# Nanobody design against the molybdopterin synthase sulfur carrier subunit

The target is the sulfur carrier subunit of molybdopterin synthase from Gammaproteobacteria, a small protein that supplies sulfur for making the molybdenum cofactor. The binder is a 124-residue nanobody (VHH).

Target sequence: MKANQIHIRFFASLREAVGCAELVQPLSEACQAADLLTMLANRKELAAVDFAERNLLVAINQQLAGWQDWVTPGDEVAFFPPVTGG

Starting nanobody: QVQLQESGGGLVQAGGSLRLSCATSTHILSLNAMAWFRQAPGKEREFVAVLRPAVGIADYANSVKNRFTISRDNAKNTVYLQMNSLKPEDTAVYYCAALTRPAAVDRPENYDNWGQGTQVTVSS

Structure prediction before any mutation:
């Protein structure tokens, strides 16, 4: 199988707000992490989640990343809120 | 299909400010990105700024960081580009563009929705 999707994980209070620990986002070509989050925010089942007001962080394949960093189909991407003190 | 209309361009002295507006026919929150590009005479269009409305994340070309600010007014379906500390090299036609699918936001060839452009001229 060639990956045409991104595996997404949610942690901490974001996981609670989303209502699941992980989901799969279809993706046929690379995009920036910010664009991936935008696609998630536009899903109907996530309409109640306010991504813009949570000051989220992103990790790509278990490494902390920036919002302009690239994700490719097959990657694992995690979104989570900042942790105080560290 | 997203219809875009820029306004606010004009002639300004170096060091001055302008605010560009881009009105859209679509709810901004549903768009993947709204971006500003510019094209100076004899040059290719270059990325200036982008806003990802649903997640509140903006980014800027290095040449305009700390001088330009992209923002929005969702009630008016309008995106703005506040341009401060303008320099003669900022002289260009400024274009608003909308991206409705995931793609690299800094490449003009990825955008399929464009305004007609507004001229900004910065005199020394």
């Amino acid at each position: 199988m060639k990956a045409n999707q991104i595996h997404i994980r949610f942690f901490a209070s974001l996981r609670e707000a989303v209502g699941c620990a992980e989901l799969v986002q279809p993706l046929s070509e690379a995009c920036q992490a910010a664009d991936l989050l935008t696609m998630l925010a536009n899903r109907k089942e996530l309409a109640a989640v306010d991504f813009a007001e949570r000051n989220l962080l992103v990790a790509i394949n278990q490494q902390l990343a920036g919002w302009q960093d690239w994700v490719t189909p097959g990657d694992e991407v995690a979104f989570f809120p900042p942790v105080t003190g560290g | 299909q997203v219809q875009l209309q820029e306004s606010g361009g004009g002639l300004v002295q170096a060091g001055g400010s302008l605010r560009l507006s881009c009105a859209t026919s679509t709810h901004i929150l549903s768009l993947n990105a709204m971006a500003w590009f510019r094209q100076a005479p004899g040059k290719e269009r270059e990325f200036v700024a982008v806003l990802r409305p649903a997640v509140g994340i903006a980014d800027y070309a290095n040449s305009v960081k700390n001088r330009f600010t992209i923002s929005r007014d969702n009630a008016k379906n309008t995106v703005y580009l506040q341009m401060n500390s303008l320099k003669p090299e900022d002289t260009a036609v400024y274009y608003c563009a909308a991206l409705t699918r995931p793609a690299a936001v800094d490449r003009p060839e990825n955008y399929d929705n464009w305004g007609q452009g507004t001229q900004v001229t910065v005199s020394s």

Numbering is sequential along each chain and does not follow an antibody scheme. The site on the target combines helical residues (Ala34, Asp35, Leu37, Thr38, Ala41 and Asn42) with loop residues (Gln32, Phe51, Ala52, Glu53, Trp67, Gln68 and Trp70).

The starting nanobody meets this site through CDR2. Its Arg52 forms a salt bridge with target Asp35, hydrogen-bonds to Gln32 and lies against Ala34. Binder Val55 rests on target Leu37, binder Ile57 on Ala34 and Trp67, and binder Asp59 on Gln68.

All structures and binding effects here are computed, not measured. Each mutant is built on the running best, initially the starting nanobody, and compared with it.

## Arg52→Tyr

With Arg52→Tyr in CDR2, computed binding goes down. The mutant has no reliable pose, so no contacts can be assigned to the tyrosine. It lacks the positive charge that pairs arginine with target Asp35, and its rigid ring may be poorly placed to make up for that. The starting design remains the running best.

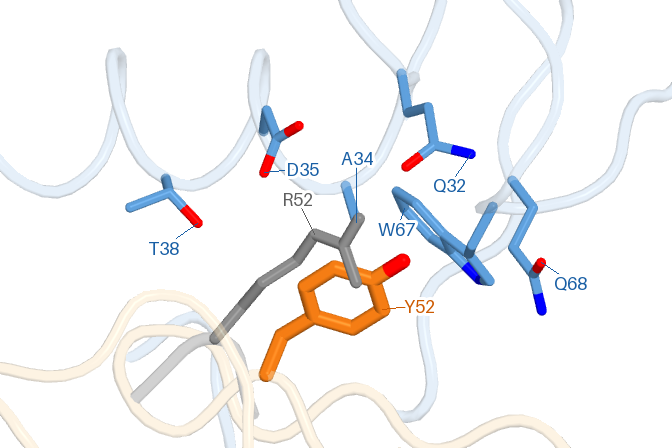
Binder Arg52→Tyr near target Gln32, Ala34 and Asp35, with the old side chain in gray, the new one in orange and target residues in blue. Throughout, dashed lines are the polar contacts of just the one model drawn; the text counts only contacts that most of the models share.

## Arg52→Met

The predicted effect of Arg52→Met is negative, and the model cannot place this mutant with confidence. Methionine is long and flexible like arginine, but it has no side-chain hydrogen-bond donor to offer target Asp35 or Gln32. Length and nonpolar surface alone appear insufficient, and the mutation is dropped.

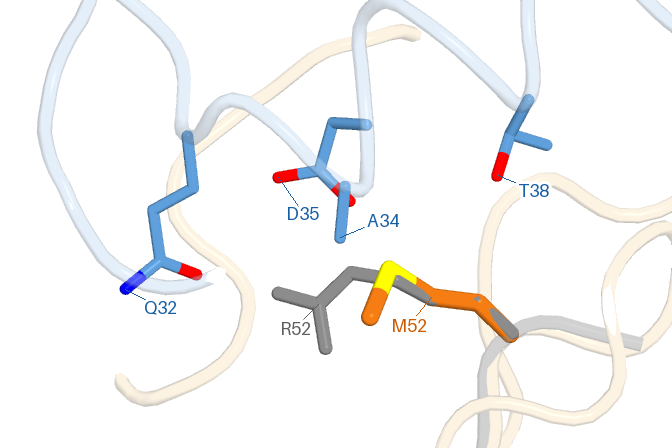
Binder Arg52→Met laid onto the earlier design's pose, beside target Gln32, Ala34, Asp35 and Thr38.

## Arg52→His

Arg52→His lowers computed binding, again leaving the pose uncertain. Histidine can donate a hydrogen bond, but it is shorter than arginine and mostly uncharged at neutral pH. It may be unable to reach target Asp35 while also covering Ala34. Arginine stays in the running best.

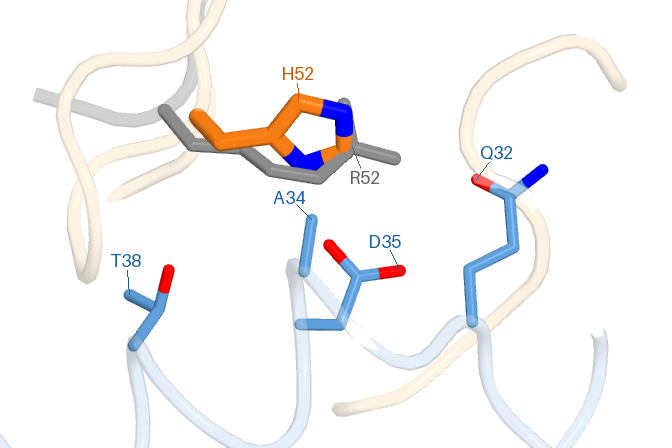
Binder Arg52→His superimposed on the earlier design's pose, with target Gln32, Ala34, Asp35 and Thr38.

## Ala54→Lys + Gly56→Asp

Computed binding goes up with the CDR2 pair Ala54→Lys + Gly56→Asp. Beforehand, binder Ala54 only grazes target Ala41 and Ala52, and binder Gly56 only grazes Ala52. Now Lys54 lies against the helix at Ala41 and hydrogen-bonds to Asn42, while Asp56 rests on Ala52.

The larger side chains plausibly fill space that alanine and glycine leave open, with lysine supplying both a nonpolar stem and a polar tip. Because the mutations arrive together, neither can be credited alone. The double mutant becomes the running best.

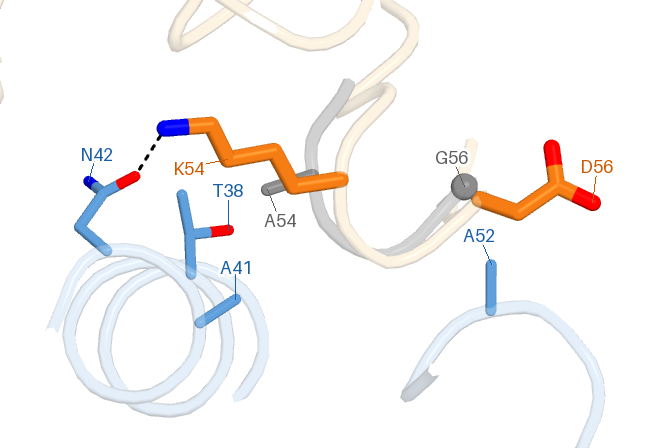
Binder Ala54→Lys + Gly56→Asp, shown with target Thr38, Ala41, Asn42 and Ala52.

## Asp59→Ser

For Asp59→Ser in CDR2, the predicted effect is negative. Both side chains sit against target Gln68, so the contacts do not explain the drop. One possibility is that the smaller serine covers the glutamine less fully. Asp59 is retained.

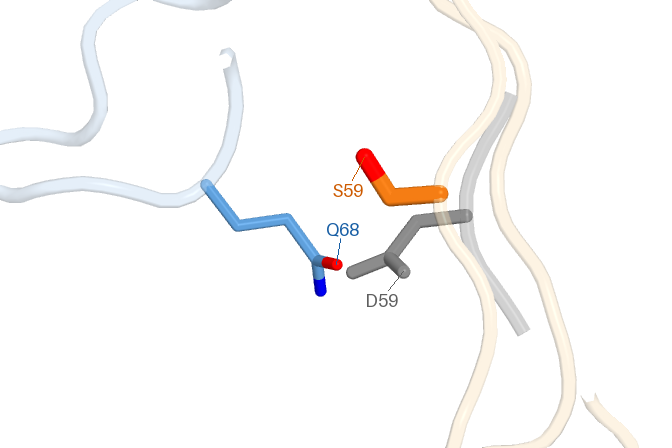
Binder Asp59→Ser next to target Gln68.

## Arg52→Trp

Arg52→Trp raises computed binding. The salt bridge to target Asp35 and the hydrogen bond to Gln32 are given up. Tryptophan instead hydrogen-bonds to Asp35, keeps the contact with Ala34 and extends onto Trp67 and Gln68. Its indole combines a broad face with an NH donor, which probably lets it span helix and loop while still satisfying the aspartate. A positive charge is evidently not required here.

The surroundings adjust as well. Binder Asn32 in CDR1 gains a hydrogen bond to target Asp35, binder Asp59 gains one to Gln68, and binder Lys54 settles against Thr38. Binder Ile57 loses its contact with Ala34. This mutant is the new running best.

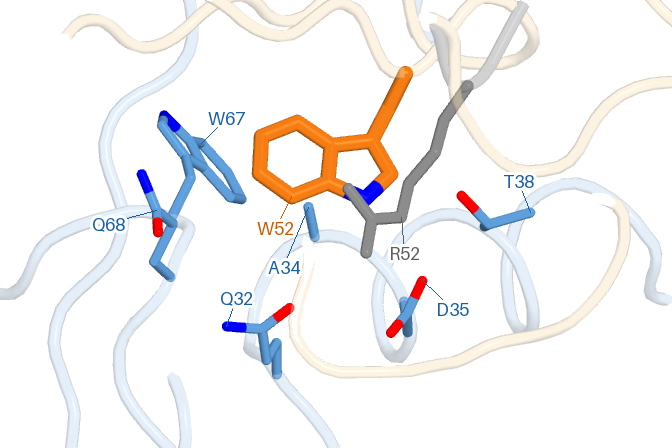
Binder Arg52→Trp among target Gln32, Ala34, Asp35, Thr38, Trp67 and Gln68.

## Trp52→Gly

Computed binding falls sharply with Trp52→Gly, and no dependable pose emerges. Glycine has no side chain to cover target Ala34, Trp67 and Gln68 or to bond with Asp35, and it may also loosen CDR2. The size of the loss suggests that position 52 anchors the interface. Tryptophan is kept.

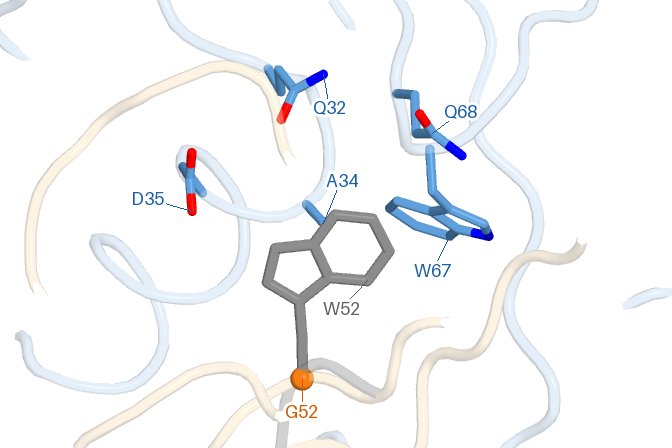
Binder Trp52→Gly laid onto the earlier design's pose, with target Ala34, Asp35, Trp67 and Gln68.

## Val105→Phe

In CDR3, Val105→Phe has a strongly negative predicted effect. In the running best, binder Val105 makes a backbone hydrogen bond to target Gln32 and nestles against Gln68. The mutant cannot be placed confidently. A phenyl ring may be too bulky to let the backbone approach Gln32, although without a pose this is tentative. Valine stays.

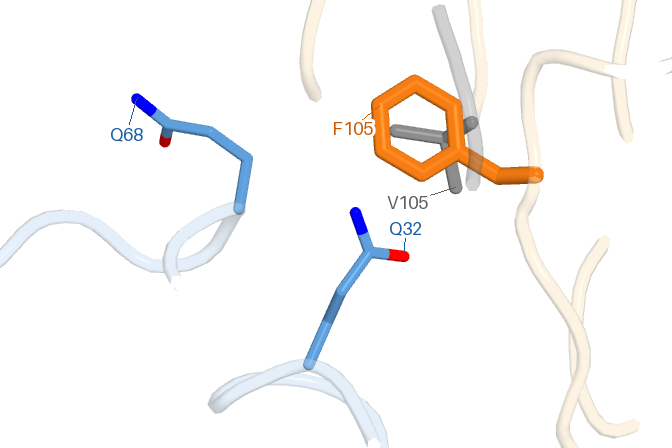
Binder Val105→Phe near target Gln32 and Gln68.

## Asp56→Lys

The predicted effect of Asp56→Lys is positive. Lysine preserves the contact with target Ala52 and adds a salt bridge to the adjacent Glu53. The charge reversal likely suits this loop because it replaces an acid near the glutamate with a long, basic side chain that can pair with it. Lys56 is carried forward in the running best.

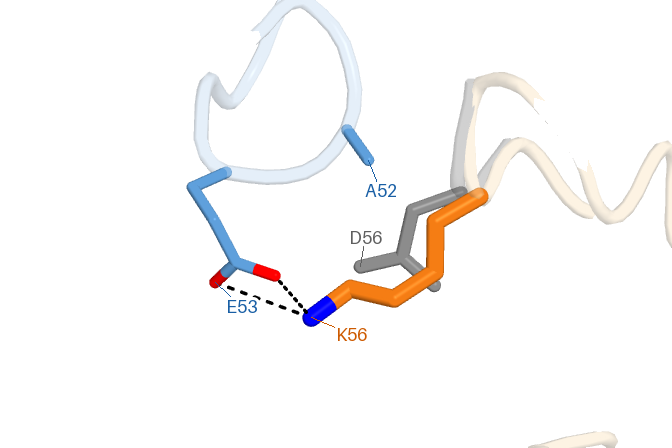
Binder Asp56→Lys beside target Ala52 and Glu53.

## Val105→Leu

Val105→Leu sends computed binding steeply down. Where valine has a backbone hydrogen bond to target Gln32 and sits closely on Gln68, leucine only brushes these residues. Together with the phenylalanine result, this suggests a tight space that suits a compact, β-branched side chain. Even a backbone bond can depend on the side chain fitting. The mutation is discarded.

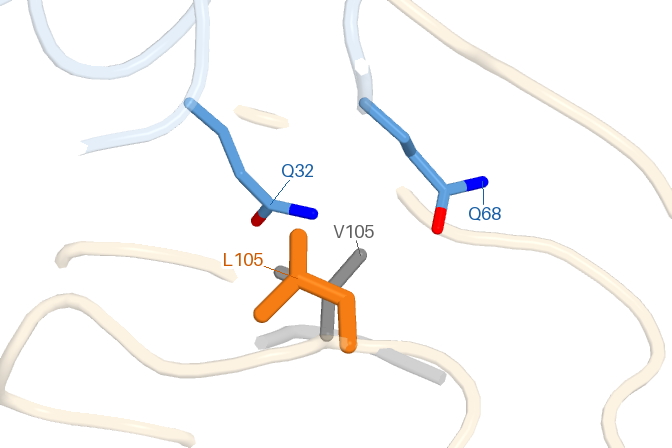
Binder Val105→Leu with target Gln32 and Gln68.

## Asp59→Glu

Asp59→Glu leaves computed binding essentially unchanged. The longer acid still lies on target Gln68 and now reaches Trp67, but it loses the hydrogen bond that aspartate makes to Gln68. The added packing and the lost bond may roughly cancel. The running best keeps Asp59.

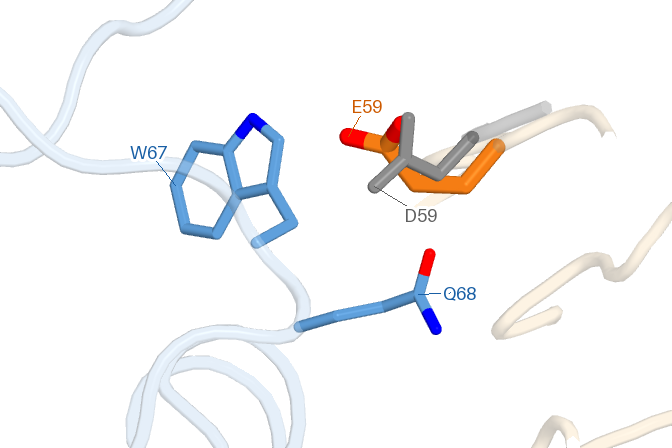
Binder Asp59→Glu alongside target Trp67 and Gln68.

## Trp52→Tyr

With Trp52→Tyr, the predicted effect is large and negative, and the pose becomes unreliable. Tyrosine is aromatic and can donate a hydrogen bond, but its ring is smaller and its donor sits at the far tip. It probably cannot cover target Ala34, Trp67 and Gln68 while also meeting Asp35. Since tyrosine fares worse than both arginine and tryptophan, shape and donor placement seem to matter more than aromatic character. Trp52 remains.

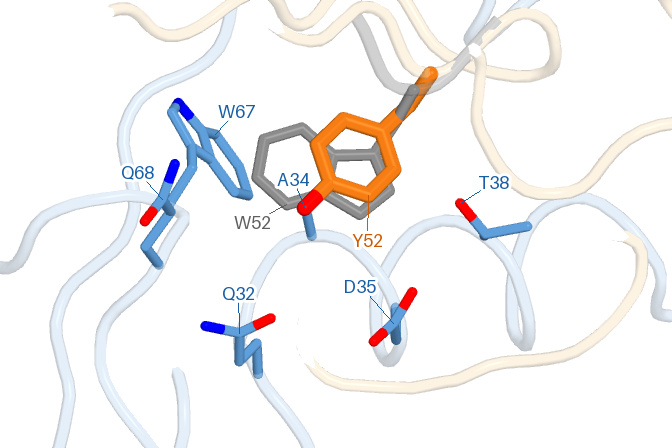
Binder Trp52→Tyr amid target Ala34, Asp35, Trp67 and Gln68.

## Ile57→Leu

Computed binding goes down for Ile57→Leu in CDR2. Leucine keeps isoleucine's contact with target Trp67 and adds one with Ala34, but binder Trp52 loses its hydrogen bond to Asp35. The different branching may nudge the tryptophan out of position, costing more than the extra packing returns. Isoleucine is retained.

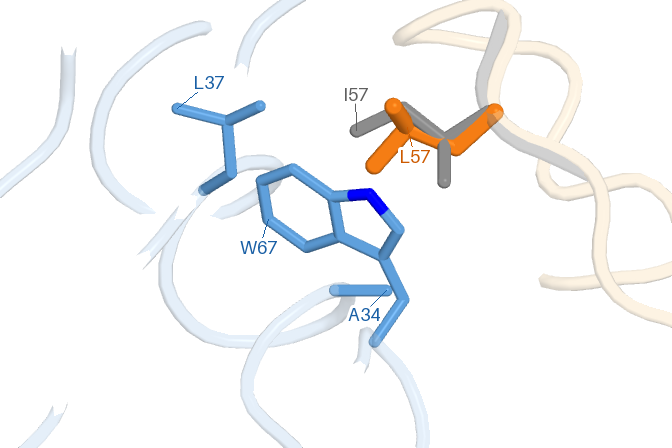
Binder Ile57→Leu near target Ala34, Leu37 and Trp67.

## Val50→Thr

Val50→Thr, at the start of CDR2, causes a large drop in computed binding. Valine makes only glancing contact with target Gln68, and threonine has no persistent target contact. The larger changes lie elsewhere. Binder Lys54 leaves target Ala41, and binder Lys56 still touches Glu53 but loses the salt bridge. Binder Ile57 gains contacts with Ala34 and Leu37.

Valine may support CDR2 from beneath, so that exchanging a methyl for a hydroxyl shifts the loop despite the similar size. The running best is unchanged.

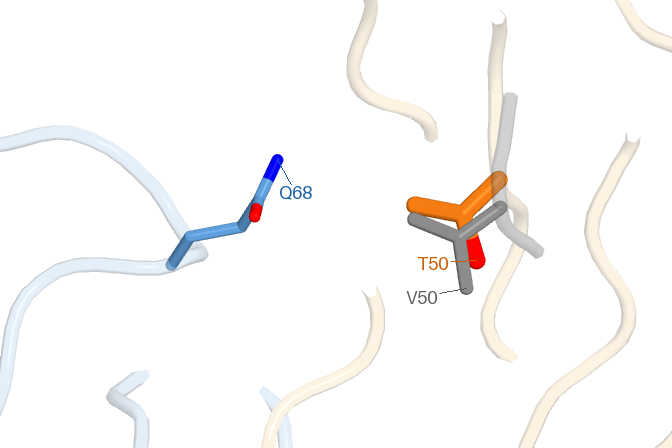
Binder Val50→Thr, shown with target Gln68.

## Asp59→Leu

The predicted effect of Asp59→Leu is about neutral. Leucine lies against target Gln68 but cannot form aspartate's hydrogen bond. Binder Lys54 gains packing on target Asn42, and binder Ile57 on Ala34. Meanwhile, binder Trp52 loses touch with Trp67 and Gln68, and binder Val105 with Gln68.

These shifts appear to balance. With glutamate and leucine tolerated and serine disfavored on an earlier background, position 59 may need adequate size more than charge. Asp59 stays.

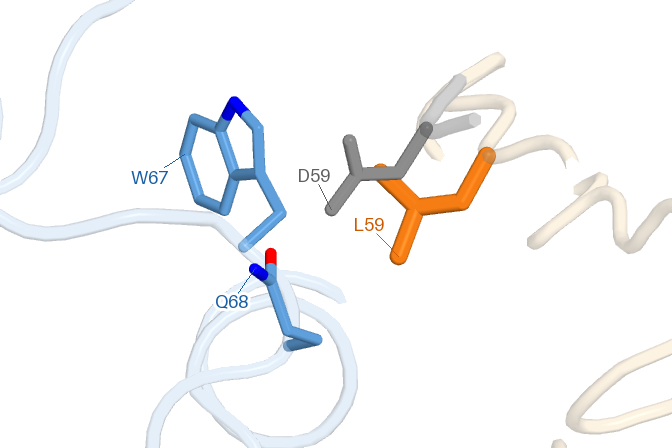
Binder Asp59→Leu next to target Trp67 and Gln68.

## Ala103→Gly

Computed binding holds about steady with Ala103→Gly in CDR3. Alanine and glycine both only skim target Gln32 and Asp35, so the methyl group seems to add little to the interface. The mutation is not carried forward.

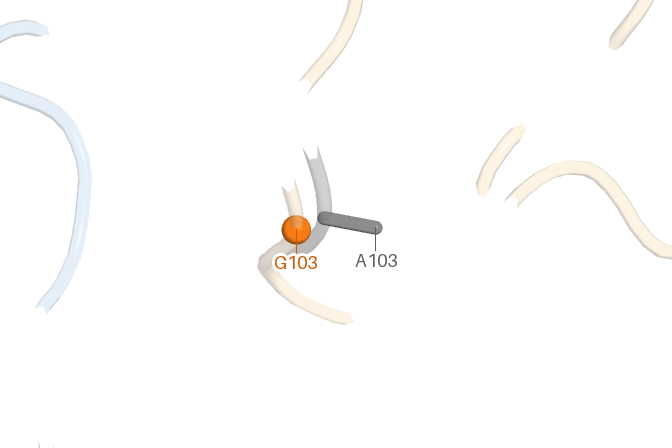
Binder Ala103→Gly, with no target residue close enough to be drawn.

## The resulting design

The best design overall carries Arg52→Trp + Ala54→Lys + Gly56→Lys, with position 56 having passed through aspartate. Its computed binding is far above that of the starting nanobody, and its interface is predicted with confidence.

Final nanobody: QVQLQESGGGLVQAGGSLRLSCATSTHILSLNAMAWFRQAPGKEREFVAVLWPKVKIADYANSVKNRFTISRDNAKNTVYLQMNSLKPEDTAVYYCAALTRPAAVDRPENYDNWGQGTQVTVSS

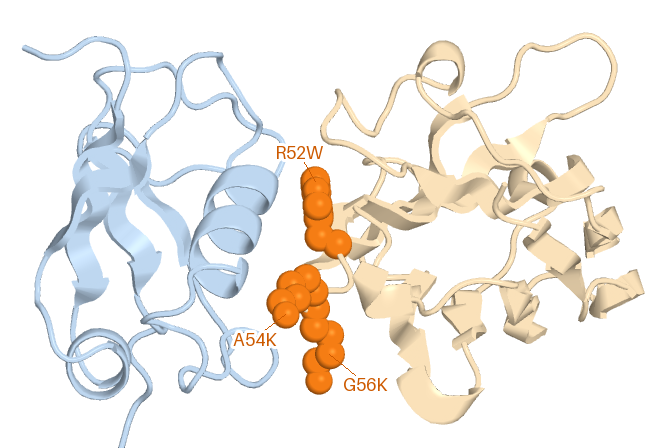
The whole final complex, with the target in pale blue, the binder in pale orange and side chains that differ from the start as orange spheres.

## What the predictions favor

The predictions favor an interface centered on CDR2, with tryptophan at binder position 52 covering target Ala34, Trp67 and Gln68 and donating a hydrogen bond to Asp35. Arginine is a weaker option in the models, while tyrosine, methionine, histidine and glycine are disfavored.

Around this anchor, binder position 56 is best served by a long, basic side chain that pairs with target Glu53. Lys54 fits along target Thr38 and Ala41, although its own contribution is not isolated. Nonpolar Val55 and Ile57 cover target Leu37 and Trp67, respectively. Binder Asn32 and Pro102 also meet target Asp35, and binder Ala104 rests on Trp70, but these positions and Val55 are untested.

Binder position 105 favors compact valine, which lets the backbone bond to target Gln32, and the larger leucine and phenylalanine should be avoided. The predictions also argue against threonine at 50 and leucine at 57, conservative changes that disturb neighboring contacts. There is more freedom at 103, which accepts alanine or glycine, and at 59, where aspartate, glutamate or leucine can face target Gln68 but the smaller serine is best avoided.